Interviewer: The target is a PAS fold-3 domain-containing protein, and the binder is a nanobody.

Target sequence: MLKDRTSLAIMPMPLPTPAIGTWECELPFEHLTWSDEVYDLFELPRGMRITRSEALGFYTDESRAALETIRAGAIEKQESFTLDLEIHTALGKTRWVRITANIEYRDGVPHRLYGTKQDITAEKTEA

Starting nanobody: QVQLVESGGGLVQVGGSLRLSCVVSGSISLLIRMGWYRQAPGKRREMVADITLLGVPNYAGSVKGRFTISRDNAKKTSYLQMNNVKPEDTGVYYCRLRSVLNYWGQGTQVTVSS

Structure prediction before any mutation:
């Protein structure tokens, strides 16, 4: 039962791990809660009140459309999802965000979405 | 219902100044980006300036140093200060608002005369 310590040996120079933010969205009224890291990702003041509708405005039109399509399909099919999406921050900087989402149901009705948001801009610029 | 109303357009002599205003009304609480575009006859609408939520401006090269964009979030208003105007600045100036969607005003005419 030795722990597989080879993960460090396999990666002799570990890549920096970008900060990972957490989020949740309570349904049906879409009450949004963000960790500090998500505010930092969007370059918004931490704790600023923001609705989901307002937050969608930071995504490019293409990314917002993709997010809404995949989210709706995932809710219907009761599936989690992961998407790489482009935003323009509150200071106008272009960033790529990997979003993960899980969906909680109560009696077949979607009740809450939750997941992570991570800056992956470095991955997109190195390709 | 969201409306953008431009004002301040008109005639201005070459080298003169003009200030455009755009007031946003309706059920919008977050004004992500506000900006100004212009269209001369026979040309495509082009960006002139915009300003982000936290006040970072961006300008077309043809207007840098002559035009200044600003915003007043409490009044839901953006301003375009046009200094040292040139004949090529003539056109219809449109206010743009980025929120979840993009919204446009109906435009205000600016005519630069010699």
């Amino acid at each position: 039962m030795l722990k597989d310590r080879t993960s460090l040996a396999i990666m002799p120079m570990p890549l920096p791990t970008p900060a990972i933010g957490t989020w949740e969205c309570e349904l049906p009224f879409e009450h949004l809660t963000w960790s500090d890291e998500v505010y930092d990702l969007f370059e918004l003041p931490r704790g600023m009140r923001i609705t989901r509708s307002e937050a969608l405005g930071f995504y490019t039109d293409e990314s917002r459309a993709a997010l809404e399509t995949i989210r709706a399909g995932a809710i219907e099919k009761q599936e989690s999802f992961t998407l790489d999406l482009e935003i323009h921050t509150a200071l106008g900087k272009t960033r790529w965000v990997r979003i993960t989402a899980n969906i909680e149901y109560r009696d077949g009705v979607p009740h809450r979405l939750y997941g992570t948001k991570q800056d992956i801009t470095a991955e997109k610029t190195e390709a | 219902q969201v409306q953008l109303v431009e004002s301040g357009g008109g005639l201005v002599q070459v080298g003169g100044s003009l200030r455009l205003s755009c007031v946003v009304s309706g059920s919008i609480s977050l004004l992500i980006r506000m900006g100004w575009y212009r269209q001369a006859p026979g040309k495509r609408r082009e960006m002139v300036a915009d300003i982000t939520l936290l006040g970072v401006p961006n300008y077309a090269g043809s207007v840098k140093g002559r035009f200044t964009i600003s915003r007043d979030n409490a009044k839901k208003t953006s301003y375009l200060q046009m200094n040292n105007v040139k004949p090529e600045d003539t056109g219809v100036y449109y206010c743009r608002l980025r929120s979840v969607l993009n919204y446009w005003g109906q435009g205000t005419q600016v005519t630069v005369s010699s």

Where do they meet?

Designer: On a helical stretch of the target around Glu54, Gly57, Phe58 and Asp61, and a loop carrying Ala90 and Leu91. Numbering is sequential along each chain, not an antibody scheme. All structures and outcomes here are computed, not measured.

Interviewer: The first trial pairs S29H with I32S. How does it bind compared with the start?

Designer: Far more weakly, by prediction. In the binder's CDR1 loop, Ser29 hydrogen-bonds to target Glu54, and Ile32 rests against target Gly57 and Phe58. Serine may give up that hydrophobic cover, but the variant has no reliable placement, and either swap could be responsible.

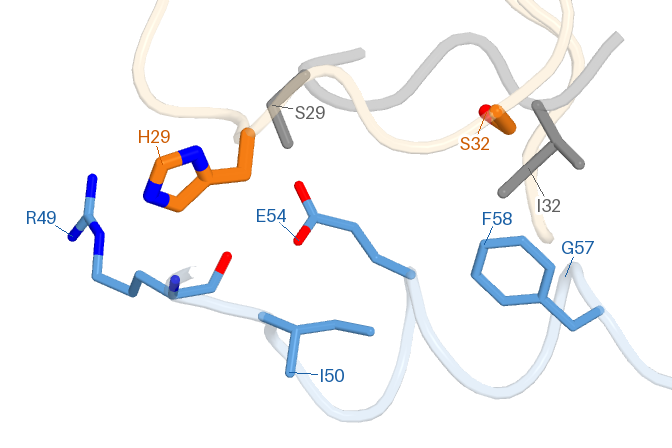
I32S and S29H near target Glu54, Gly57 and Phe58, with old side chains gray, new ones orange and target residues blue. Dashes in these pictures mark polar contacts in a single prediction; a bond that most other predictions lack is treated as absent in the text.

Interviewer: Is T52S with V100E beneficial, detrimental or neutral?

Designer: Neutral in the prediction, so the start stays. In CDR2, serine keeps threonine's hydrogen bond to the target's Ala90 backbone and its contact with Leu91, suggesting the methyl group is dispensable. In CDR3, position 100 trades a backbone hydrogen bond to target Arg64 for contact with Ser53.

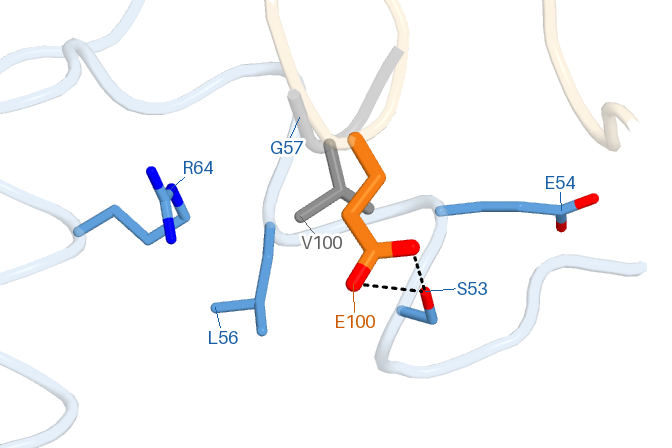
V100E beside target Ser53, Leu56 and Arg64.

Interviewer: Is R98K with N102H an upgrade or a downgrade?

Designer: A predicted upgrade, and both swaps carry forward. Binder Arg98 forms a salt bridge with target Asp61 but sits near the similarly positive Arg64. Lysine loses both interactions and a bond to the target's Tyr59 backbone, keeping the one to Gly57. Binder His102 hydrogen-bonds to Asp61, which asparagine only grazed. Less repulsion may help, though neither swap is isolated.

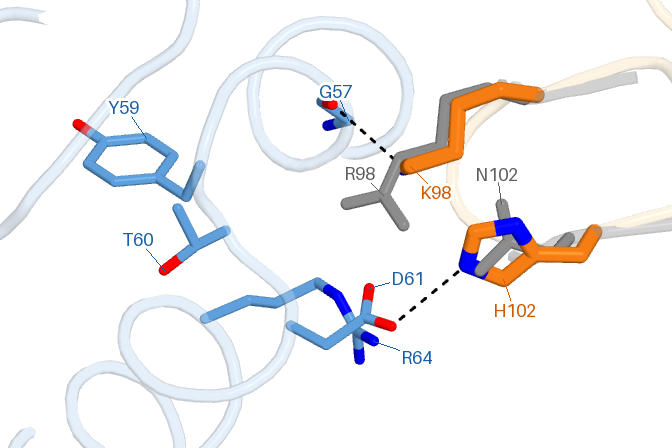
R98K and N102H near target Gly57, Tyr59, Asp61 and Arg64.

Interviewer: Is binding gained or reduced with T52I and S99I?

Designer: Predicted binding is greatly reduced, with no dependable arrangement of the complex. Isoleucine lacks the hydroxyl that probably links binder Thr52 to target Ala90. It also adds bulk at binder Ser99, which only brushes target Gly57. Either could hurt.

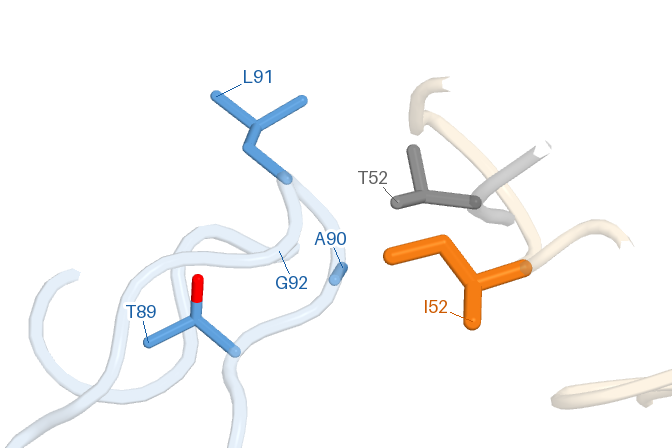
T52I beside target Ala90 and Leu91.

Interviewer: Does L30V leave affinity intact?

Designer: Yes, predicted affinity is about the same, and the swap isn't kept. Valine lies against target Glu54 and Phe58 just as leucine does, so a shorter hydrophobic side chain seems sufficient.

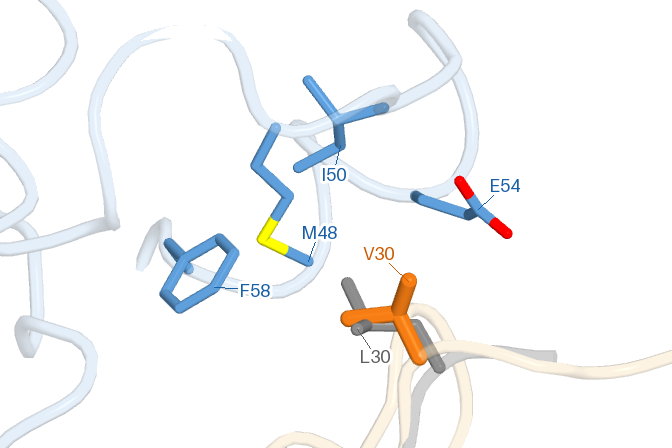
L30V near target Glu54 and Phe58.

Interviewer: How does I32L with S99T bind compared with the best design so far?

Designer: It is expected to bind more weakly. Binder Leu32 still covers target Gly57 and Phe58, and binder Thr99, like serine, hardly reaches Gly57. However, the binder's Leu30 and Leu53 both lose contact with Phe58. Even conservative changes of shape may loosen the packing around that ring.

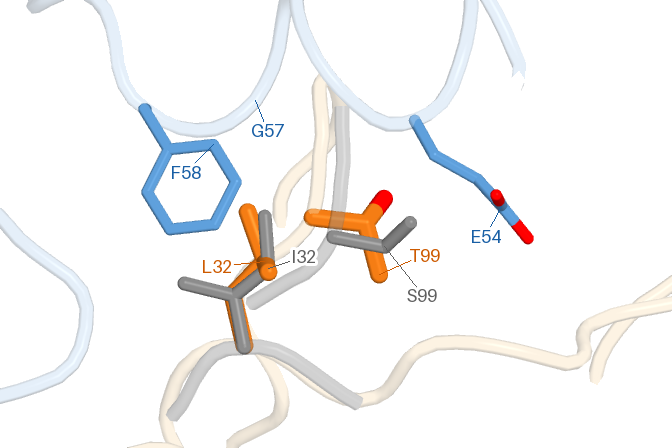
I32L and S99T near target Glu54, Gly57 and Phe58.

Interviewer: Which label fits S29A with L54V: beneficial, detrimental or neutral?

Designer: Strongly detrimental, as modelled. Alanine removes the hydroxyl that binder Ser29 offers target Glu54. Binder Leu54 nestles against target Ala90 and Leu91 and bonds to Ala90 backbone to backbone. Valine branches closer to the main chain and might disturb that fit, but there is no trustworthy structure to check.

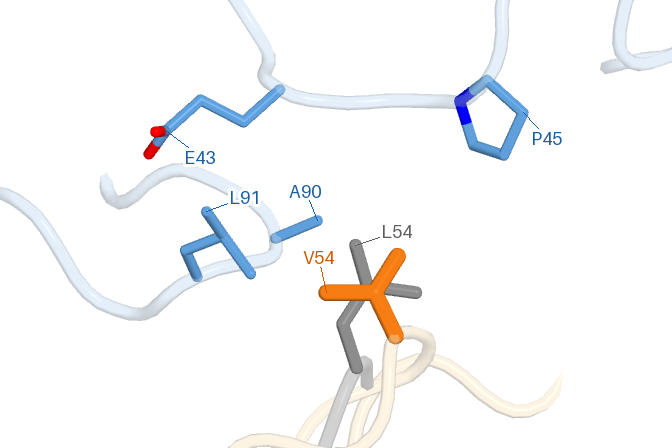
L54V beside target Ala90 and Leu91.

Interviewer: T52F with S99E: upgrade or downgrade?

Designer: A large predicted downgrade. Binder Phe52 touches target Leu91 and Gly92 but loses threonine's hydrogen bond to Ala90. Binder Glu99 only skims target Asp61 and Arg64, and binder Lys98 loses its bond to target Gly57. The new contacts apparently don't repay those lost.

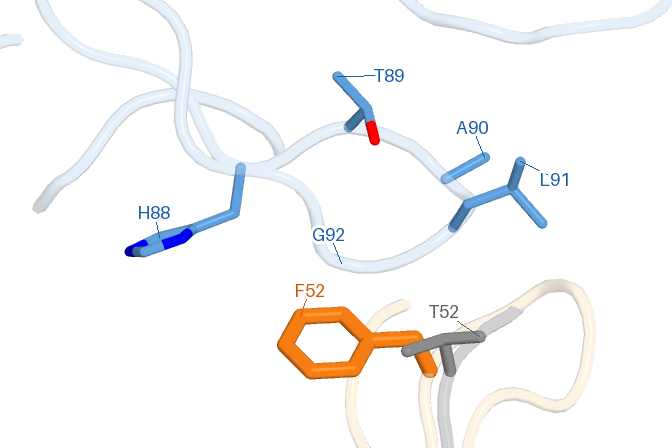
T52F near target Ala90, Leu91 and Gly92.

Interviewer: Do L54F and S99D gain binding or reduce it?

Designer: They sharply reduce computed binding, and the nanobody can't be placed with confidence. A rigid ring may not fit where leucine meets target Ala90 and Leu91, while aspartate brings a charge near target Gly57. Their effects can't be separated.

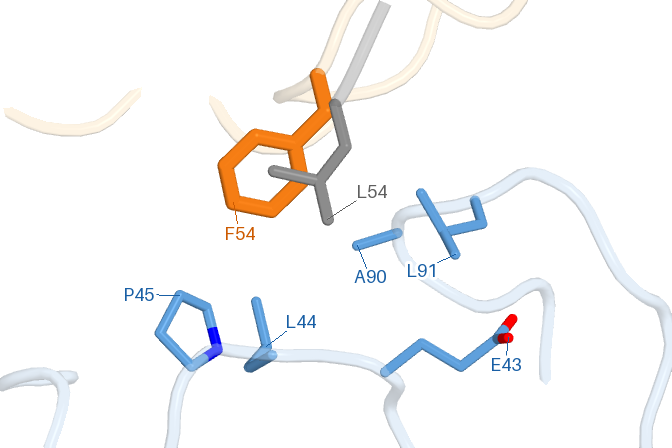
L54F near target Pro45, Ala90 and Leu91.

Interviewer: Does affinity survive L54I with S99F?

Designer: No, predicted affinity drops steeply, leaving no reliable complex. Isoleucine keeps leucine's hydrophobicity but changes the shape facing target Ala90 and Leu91. Phenylalanine may be too bulky for serine's spot beside target Gly57.

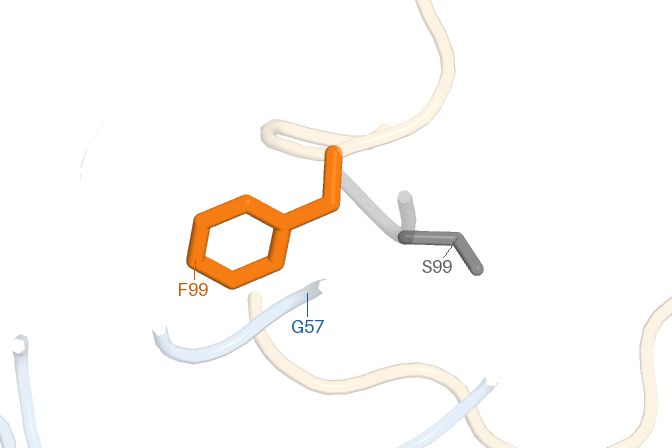
S99F beside target Gly57, with the variant laid onto the earlier design's pose.

Interviewer: How does L53T with V100D compare with the best design so far?

Designer: It is predicted to bind far more weakly. Before the swaps, binder Leu53 contacts target Phe58 and Ala90, and binder Val100 contacts target Leu56 and Arg64. Polar replacements plausibly weaken both patches, though the variant's placement is too uncertain to confirm that.

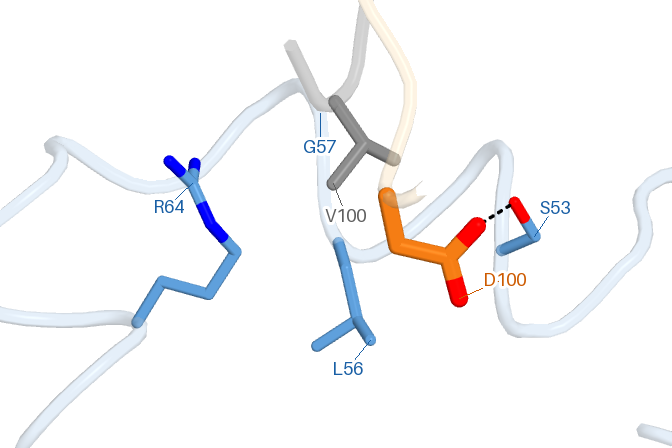
V100D near target Ser53, Leu56 and Arg64.

Interviewer: Would you call L30V with K98W beneficial, detrimental or neutral?

Designer: Beneficial by prediction, and both are kept. Binder Trp98 lies against target Gly57 in place of lysine's hydrogen bond. Binder Val30 trades target Phe58 for Met48 and adds a backbone bond to Glu54. Since L30V alone is neutral on the same background, tryptophan makes the difference, at least alongside valine. Glycine has no side chain, so it may offer a flat surface for the ring.

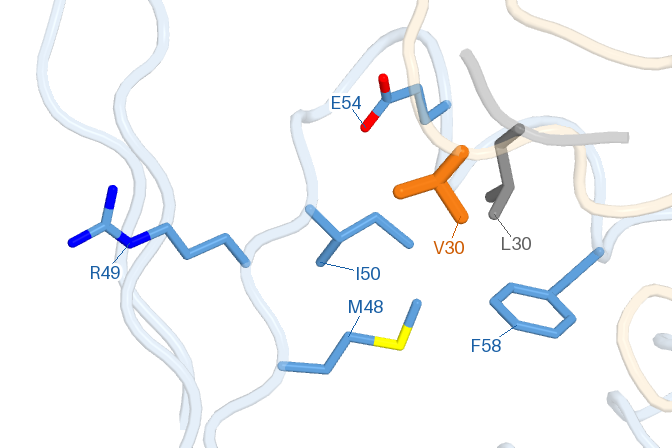
L30V near target Met48, Glu54 and Phe58.

Interviewer: Is V100Q an upgrade or a downgrade?

Designer: A computed upgrade, and it carries forward. Glutamine preserves valine's contacts with target Ser53 and Leu56 and its backbone bonds to Ser53 and Arg64. Its longer, polar side chain also hydrogen-bonds to target Glu68. That probably explains the gain, despite some lost contacts at binder Ser99 and His102.

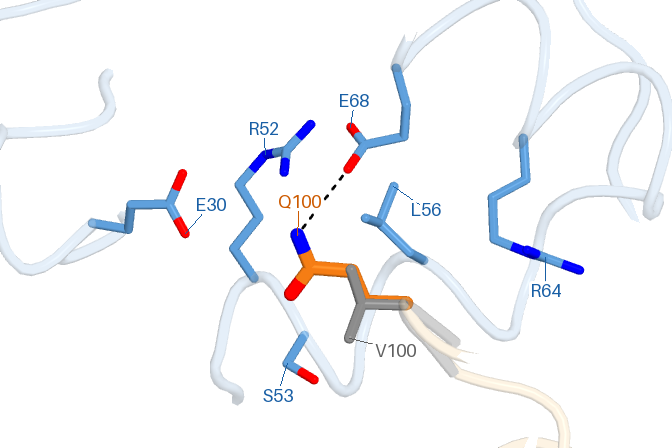
V100Q near target Ser53, Leu56, Arg64 and Glu68.

Interviewer: With V30N and L53F, is binding gained or reduced?

Designer: Neither; predicted binding is about unchanged, so they aren't kept. Binder Asn30 adds hydrogen bonds to target Glu54 and the Arg49 backbone. Binder Phe53 presses on target Leu44, Met48 and Ala90, which leucine scarcely reaches. The contacts don't explain why nothing improves.

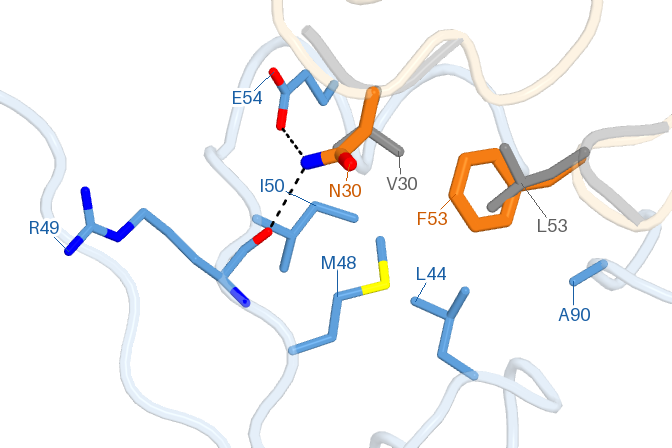
V30N and L53F near target Leu44, Met48, Arg49, Glu54 and Ala90.

Interviewer: Do I28Y and W98Q leave affinity intact?

Designer: No, modelled affinity falls heavily, and no convincing complex emerges. Glutamine removes the ring lying on target Gly57, while tyrosine enlarges the binder residue touching target Glu54. Losing the ring is a plausible cause, but it isn't isolated.

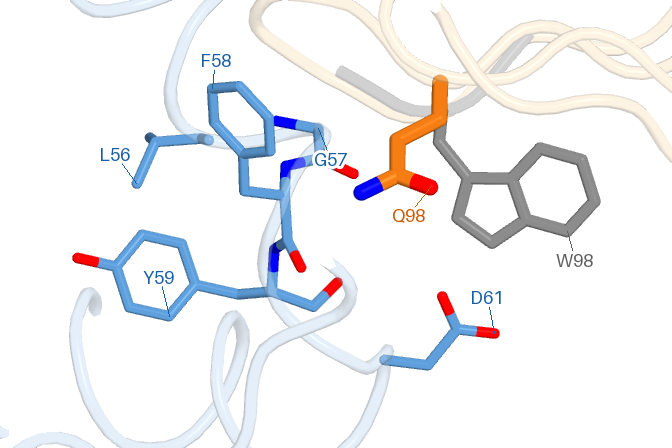
W98Q near target Gly57, Phe58 and Asp61, with the variant laid onto the earlier design's pose.

Interviewer: Which design is best overall?

Designer: The one carrying L30V, R98W, V100Q and N102H. It is predicted to bind far better than the start, with a confidently modelled interface.

Final nanobody: QVQLVESGGGLVQVGGSLRLSCVVSGSISVLIRMGWYRQAPGKRREMVADITLLGVPNYAGSVKGRFTISRDNAKKTSYLQMNNVKPEDTGVYYCRLWSQLHYWGQGTQVTVSS

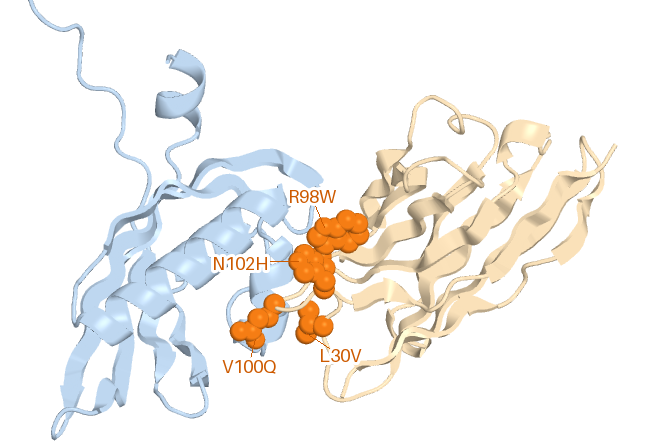
The final complex, with the target pale blue, the binder pale orange and side chains that differ from the start as orange spheres.

Interviewer: What does this target want from a binder?

Designer: Along the target's helical stretch, the predictions favor an aromatic ring at binder position 98 over Gly57, and a long, neutral hydrogen-bonding side chain at 100 reaching Glu68. Binder Arg96 supplies a positive partner for target Asp61. In CDR1, Ile32 covers target Gly57 and Phe58, while positions 28 to 30 hold target Glu54, with 30 accepting leucine, valine or asparagine. At the target's Ala90 and Leu91 loop, they favor a small hydroxyl side chain at binder position 52, with hydrophobic Leu54 and Val56.

They disfavor large hydrophobic residues at 52, replacing binder Ser29, Ile32, Leu54 or Ser99, and combining a polar 53 with an acidic 100. Those cautions all come from paired swaps, so each position's share is uncertain.